# Designing a minibinder for a Bacteroidales RHS repeat protein

The target is an RHS repeat protein from Bacteroidales.

Target sequence: MSTLHYKYDEQGRKIKEITEYPVIGKSKVTVFSYKNNLLERKVEYDELGRKLTYTDYEYDETGLLTKETIRDPETSEVLRYSEYRNENGLNMEVMVYADLPTEKESIELRRITKSYDQNGNLLQLVSEELASSSSQSSFSESYEYI

Starting minibinder: LAEFARIVLDALMFLRFFLSDEEYREMKERFIEAYEEDGGGSEEAVRKAREVAMEFVRRVAERLRQ

The predicted pose of the binder on its target:
């Protein structure tokens, strides 16, 4: 069982989230930081104030997300990142990568592709697991509009 | 290789919540050592690294038994 608490700034943006796990005596505090009214960084802390992994967000000039980067709490080195390819204000593809010190190149974990109708409504989302030979977590979703 | 990446990331991101700073550093070092012992890139290197991950999972599970 867990409980959640939220805190907001004067502009109504979430700045803190507190998750408690009373059965195991642990809790997590997530702090949200904004720049130019866009979420820039999310940092997680445990009940002792120790940093867990943290996430940076990057945007294009129109305010659309282009990159999400998850970092090691001790070294700030990249652990995982996602690149968003956007066209005409719509996200067309997300590529998720692992960035390991043992490898020269990033490792592809997942590809998410999307298609839209003429009005910009999402028609299909396809998520392909690239990390496993069995593709056990791959899926697609299709949407109908009345 | 992609399976190894997922295992390492899951361990680093999930177990961080349960491990001390020293344990987290130990886990990272042992993952790398196990994977690179014979030059890396093989299924054996992945298996060795997976065993390190499982050791820490078991350690956390025992700690949570109460």
């Amino acid at each position: 069982m867990s409980t959640l608490h939220y805190k907001y700034d004067e502009q109504g943006r979430k700045i803190k989230e507190i998750t408690e796990y009373p059965v195991i005596g642990k809790s997590k505090v997530t702090v949200f930081s904004y720049k130019n009214n866009l979420l820039e960084r999310k940092v997680e802390y445990d009940e002792l104030g120790r940093k867990l992994t943290y996430t940076d967000y990057e945007y294009d000039e129109t305010g659309l997300l282009t990159k999400e980067t998850i970092r090691d709490p001790e070294t700030s080195e990249v652990l995982r990142y996602s690149e968003y390819r956007n066209e005409n204000g719509l996200n067309m593809e997300v590529m998720v990568y692992a960035d390991l010190p043992t490898e020269k190149e990033s490792i592809e974990l997942r590809r998410i592709t999307k298609s839209y109708d003429q009005n910009g409504n999402l028609l299909q989302l396809v998520s392909e697991e690239l990390a496993s030979s069995s593709s056990q977590s791959s899926f697609s979703e299709s949407y109908e509009y009345i | 290789l992609a399976e190894f990446a997922r295992i390492v990331l899951d361990a680093l991101m999930f177990l961080r919540f349960f491990l001390s700073d020293e344990e987290y550093r130990e886990m990272k070092e042992r993952f790398i050592e196990a994977y690179e012992e014979d030059g890396g890139g093989s299924e054996e290197a992945v298996r060795k690294a997976r065993e390190v991950a499982m050791e820490f999972v078991r350690r956390v599970a025992e700690r949570l038994r109460q």

Every structure and binding outcome here is a prediction, with no affinity measurement behind it.

## The N-terminus and helix 1

We begin with L1D/M13E, which appears in the predictions to impair binding relative to the starting design, our template for now. In the template, the binder's N-terminal L1 rests against target E103 and I107, while M13, in helix 1, meets target I70. The variant has no reliable docked arrangement. Both substitutions put an acid against a greasy side chain, and D1 could also repel target E103, but we cannot divide the blame between them.

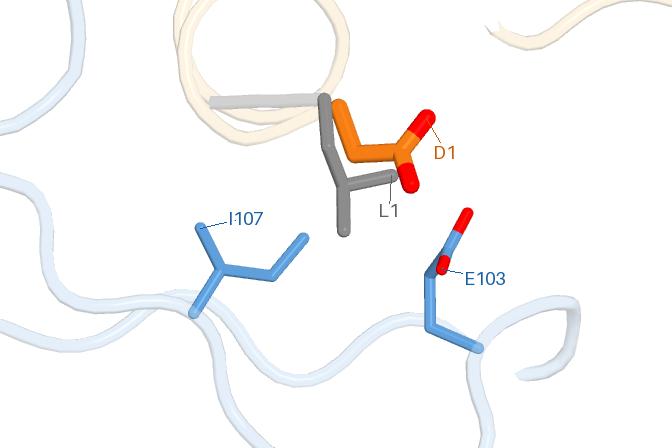
L1D near target E103 and I107, with the old side chain in gray, the new one in orange and target residues in blue. The close-ups each come from a single predicted structure, whose polar contacts are dashed; the description keeps to bonds found in a majority of the models.

Next, R16I, within the binding region of helix 1, is predicted to strongly disfavor binding. Binder R16 lies along target R50, L52 and P73 and hydrogen bonds to R50 and to the backbone of K51. With isoleucine, the model cannot settle on a complex. Arginine's reach and hydrogen bonding probably outweigh the cost of sitting near the positive target R50, and a short, branched hydrocarbon offers neither.

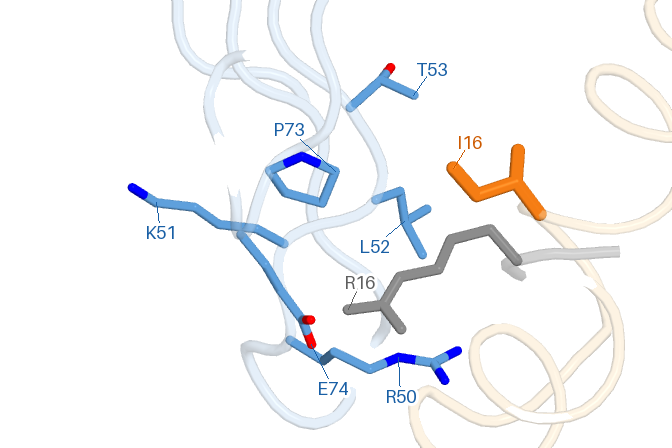
R16I among target R50, K51, L52 and P73.

## Helix 2 and the loop leading into it

With M27L in place, the modelled binder engages the target better than the template does. Neither residue at this helix 2 position makes a lasting target contact. Elsewhere, binder R6 gains a hydrogen bond to the backbone of target L109 and a contact with E129, while binder E36 leaves target T102. The effect is presumably indirect, perhaps through how the helices fit together. M27L becomes part of the template.

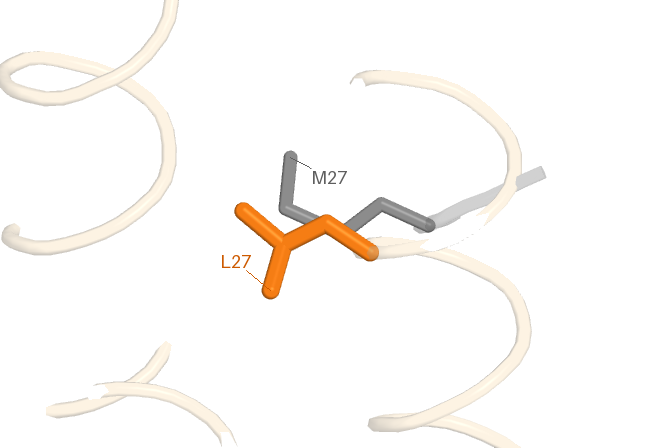
M27L, with no target residue close enough to draw.

Checked in silico, L19K looks like a major downgrade. Binder L19, in the loop between helices 1 and 2, hydrogen bonds to target R50 through its backbone, and the variant has no dependable binding mode. Lysine has the same backbone, so that contact alone does not explain the result. The leucine may help hold the loop in shape, or the added positive charge may be unwelcome near target R50.

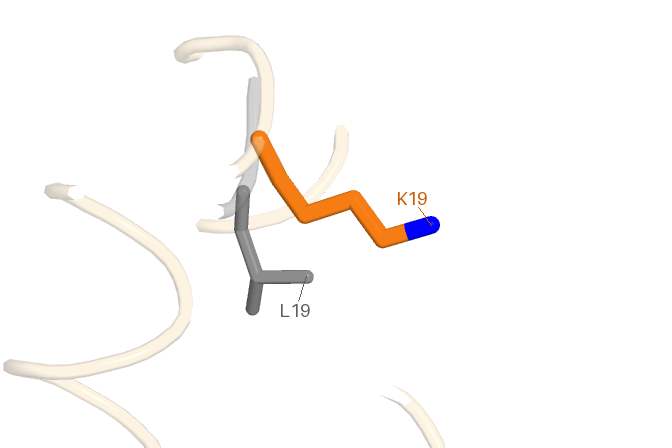
L19K, with no target residue within drawing range.

Put simply, Y24R is expected to make this binder stick much less tightly. Binder Y24, in helix 2, hydrogen bonds to target D72 and leans against D72 and P73. Arginine might seem a natural partner for an aspartate, yet no convincing complex forms. The site probably needs the flat ring and precisely placed hydroxyl of tyrosine more than it needs charge.

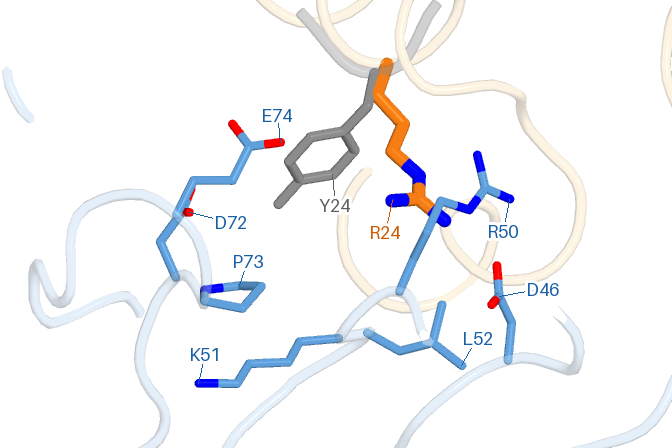
Y24R near target D72, P73 and E74.

One residue along, R25H appears to severely impair predicted binding. Binder R25 lies against target E74 and forms a salt bridge with it; with histidine, the binder's placement becomes uncertain. Histidine is shorter and mostly uncharged at neutral pH, so it is unlikely to sustain that ion pair.

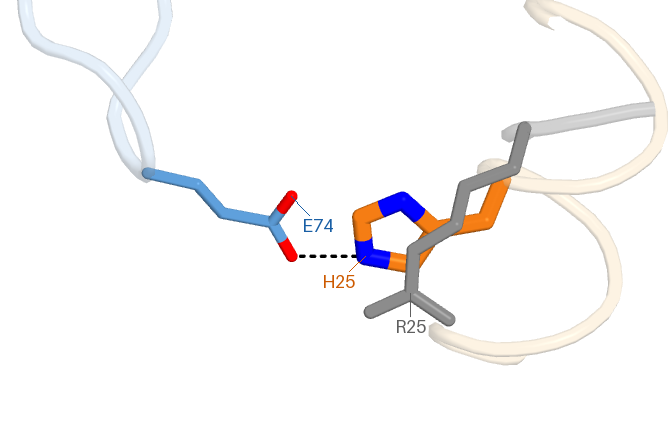
R25H beside target E74.

## Around target A131 and P73

A2Y, at the start of helix 1, heavily disfavors binding in the computation. Binder A2 sets its methyl group against target A131, and the tyrosine variant finds no trustworthy position on the target. A much larger side chain may disturb the close approach of this end of the helix.

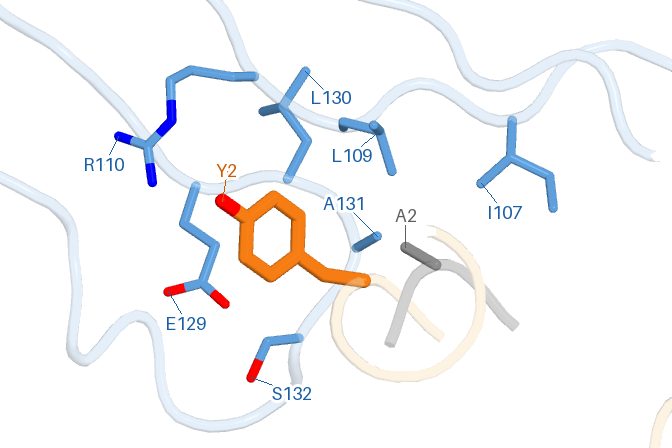
A2Y near target I107, L109, E129 and A131.

With Y24W in place, the target is predicted to be engaged far worse than by the template. The tyrosine's hydrogen bond to target D72 and its fit against P73 give way to an ill-defined complex. Tryptophan is aromatic, but it is bulkier and holds its hydrogen bond donor elsewhere. Taken with Y24R, this suggests a site suited to tyrosine's particular geometry.

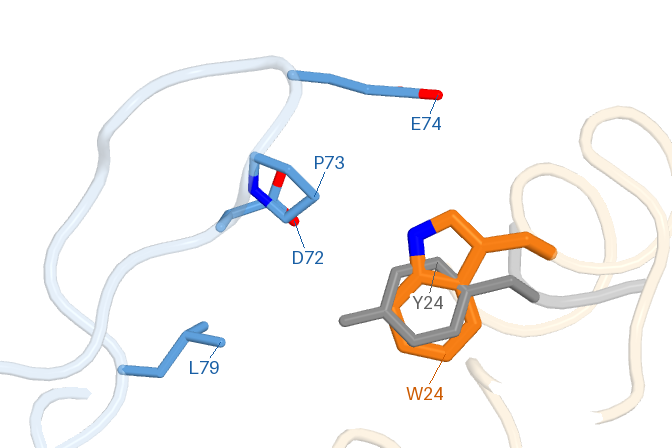
Y24W near target D72, P73, E74 and L79.

Tested in silico, L1K/A2F looks like a downgrade. Binder K1 only grazes target E103 and I107, where leucine sat firmly, while F2 keeps the A131 contact and reaches I107. Binder R6 also loses target L109 and E129, and binder L9 loses target A98. So a ring can be accommodated at position 2, though possibly at the cost of unseating helix 1. The lysine could equally be responsible.

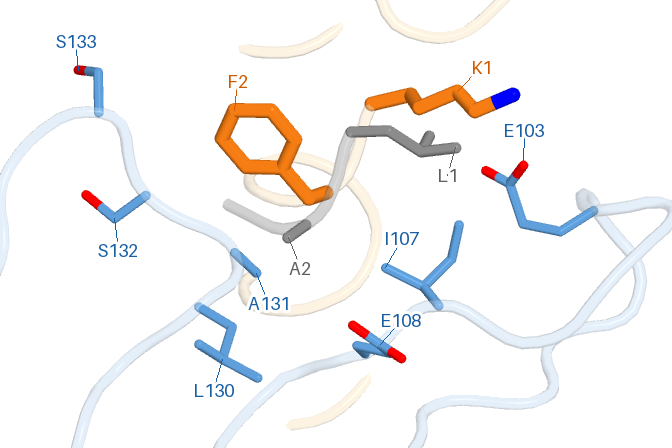
L1K/A2F near target E103, I107 and A131.

## Around target R50, D72 and E74

In short, S20N should, by prediction, leave this binder sticking about as tightly as before. Binder S20, in the loop just ahead of helix 2, only brushes target R50, and asparagine does the same. One small polar residue seems to stand in for another, and the template keeps its serine.

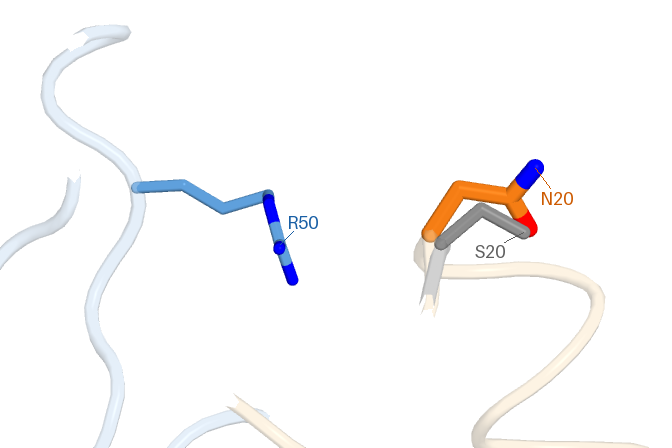
S20N beside target R50.

At the same position, S20E appears to greatly impair computed binding. We might have expected glutamate to pair with target R50, but the model no longer places the binder with any certainty. Serine's faint contact does not explain this. One possibility is that serine and asparagine both cap the start of helix 2 well, whereas glutamate caps poorly and adds charge beside the binder's own acidic D21.

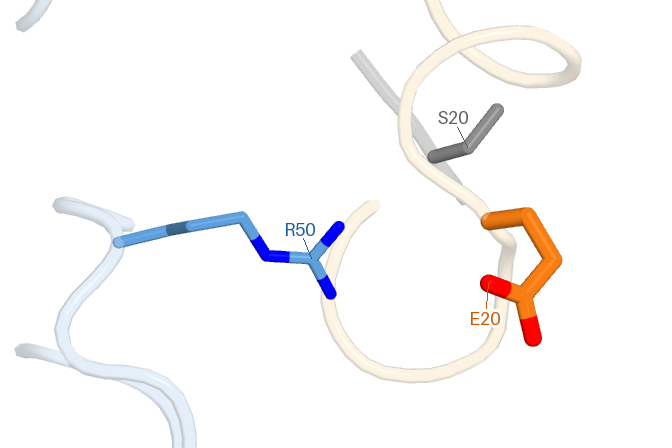
S20E beside target R50.

Back in the binding region of helix 2, R25Q is predicted to sharply disfavor binding. Glutamine can hydrogen bond, but it cannot reproduce arginine's salt bridge to target E74, and no well-defined complex remains. As with histidine, the missing positive charge is a likely cause.

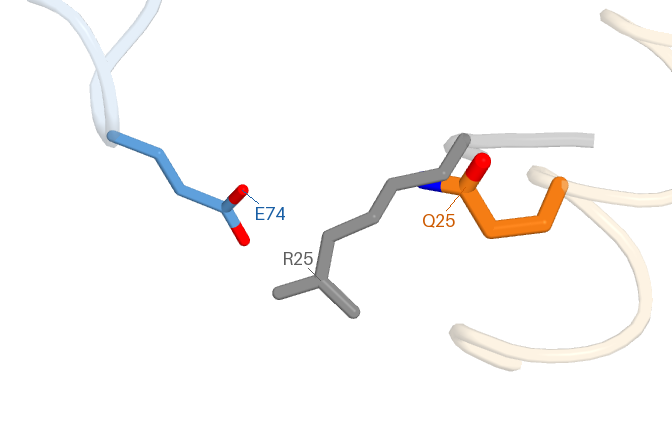
R25Q beside target E74.

With E3Q/R25N in place, modelled engagement of the target is far poorer than with the template. Binder E3 only skims target A131 and S133 in this template, whereas R25 holds the salt bridge to E74. The variant does not dock reliably. The other substitutions at position 25 make R25N the natural suspect, but E3Q is never tested alone, so its share is unknown.

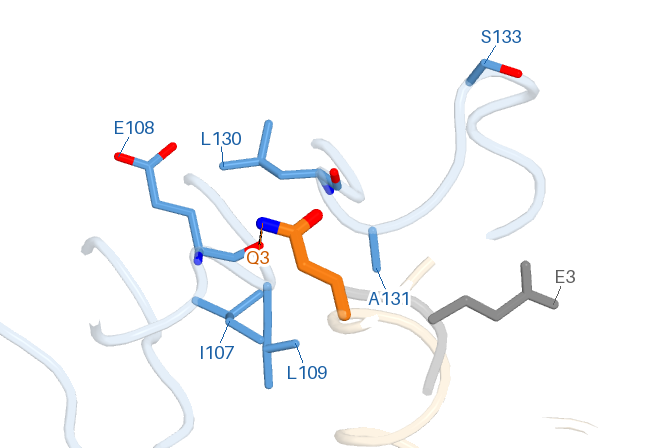
E3Q near target L130, A131 and S133.

Checked computationally, K28E looks like a steep downgrade. Binder K28, in helix 2, forms salt bridges with target D72 and E74, and the variant has no credible bound arrangement. Reversing the charge probably turns attraction into repulsion at this acidic patch.

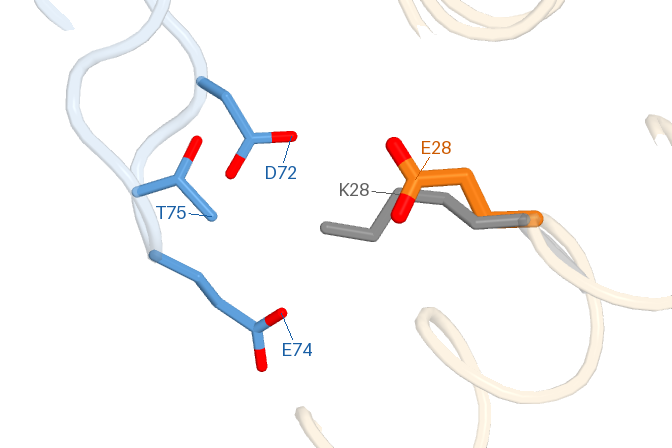
K28E near target D72, E74 and T75, with the variant laid onto the template's pose.

## The nonpolar face of helix 1 and the far end of helix 2

Put simply, L1M/M13I is predicted to make this binder stick more tightly. Binder M1 retains leucine's contacts with target E103 and I107, and I13 stays on target I70, though it gives up methionine's contact with R80. Binder E3 gains a backbone-to-backbone hydrogen bond with target A131, while binder R6 lets go of target L109 and E129. Unlike L1D/M13E, this pair keeps both positions nonpolar and may seat the helix better, although neither substitution can take the credit alone. Both join the template.

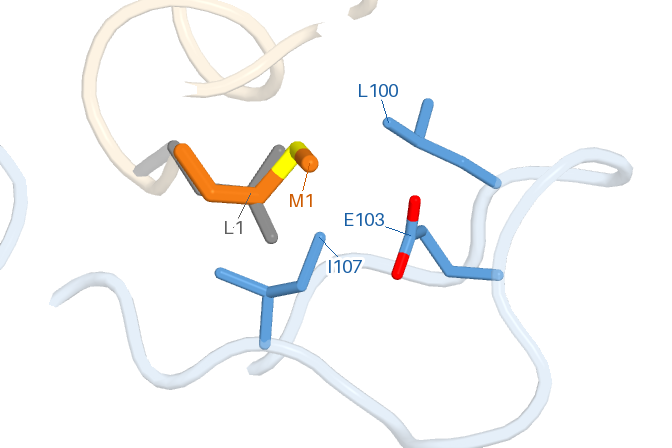
L1M near target L100, E103 and I107.

L9V appears to improve binding in the model. Binder L9, in helix 1, touches target L79, R80, A98 and L100, and the smaller valine keeps only L79 and A98. Its neighbors take up the slack: binder V8 meets target L100, I13 meets R80, and R16 reaches T53. Trimming this side chain may let the whole helix settle closer. L9V is carried into the template.

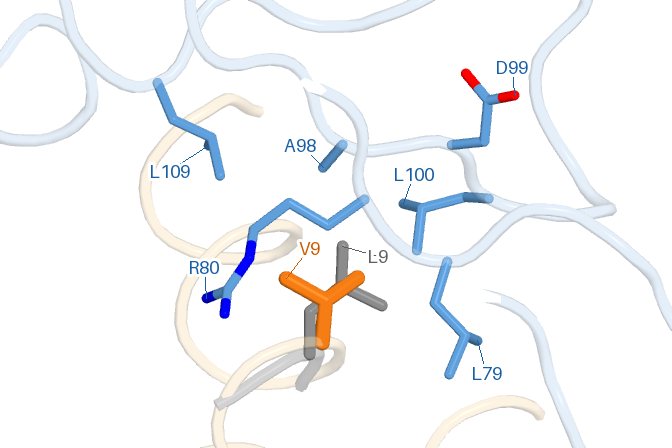
L9V among target L79, R80, A98 and L100.

D38E, at the far end of helix 2, has an essentially neutral influence on predicted binding. Neither acid keeps up a contact with the target, and the charge is unchanged, which probably explains the indifference. The template retains D38.

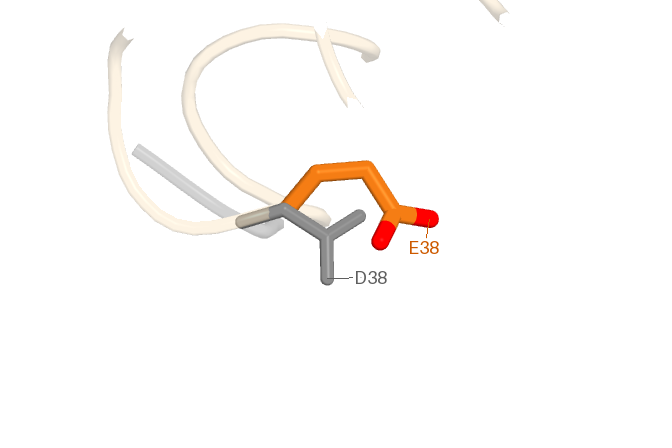
D38E, with no target residue near enough to show.

## The interface as a whole

The best design combines L1M/L9V/M13I/M27L. It has a confidently modelled interface and is predicted to bind far better than the starting design.

Final minibinder: MAEFARIVVDALIFLRFFLSDEEYRELKERFIEAYEEDGGGSEEAVRKAREVAMEFVRRVAERLRQ

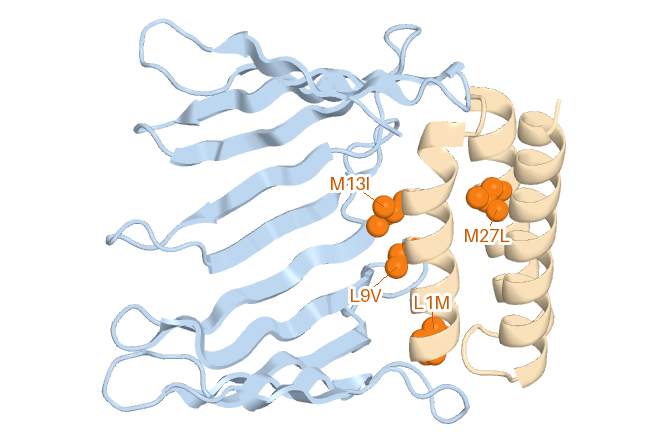
The final complex, with the target in pale blue, the binder in pale orange and side chains that differ from the start as orange spheres.

So what does this target want? Along helix 1, the predictions favor nonpolar side chains of moderate size: binder M1 against target E103 and I107, a small A2 against A131, V9 against L79 and A98, and I13 against I70 and R80. Binder F4, A5 and V8 cover target L100, and binder F17 lies among target Y21, K26, K28 and L52. Salt bridges join binder R6 to target E129 and binder D10 to target R80. Positions 4, 5, 6, 8, 10 and 17 are never varied, so their importance rests on modelled contacts alone.

Around the target's R50 loop, the predictions favor arginine at binder position 16, leucine at 19 and a small, neutral polar residue at 20. At the acidic loop bearing target D72 and E74, they favor tyrosine at binder position 24 and positive charges at 25 and 28. They also prefer leucine to methionine at 27, away from the interface.

They argue against neutralizing or reversing those helix 2 charges, replacing Y24 or R16, and putting charge at 19 or 20. Aromatic bulk at position 2 is also best avoided, as are charges at 1 and 13, although the evidence for those two comes only from paired substitutions.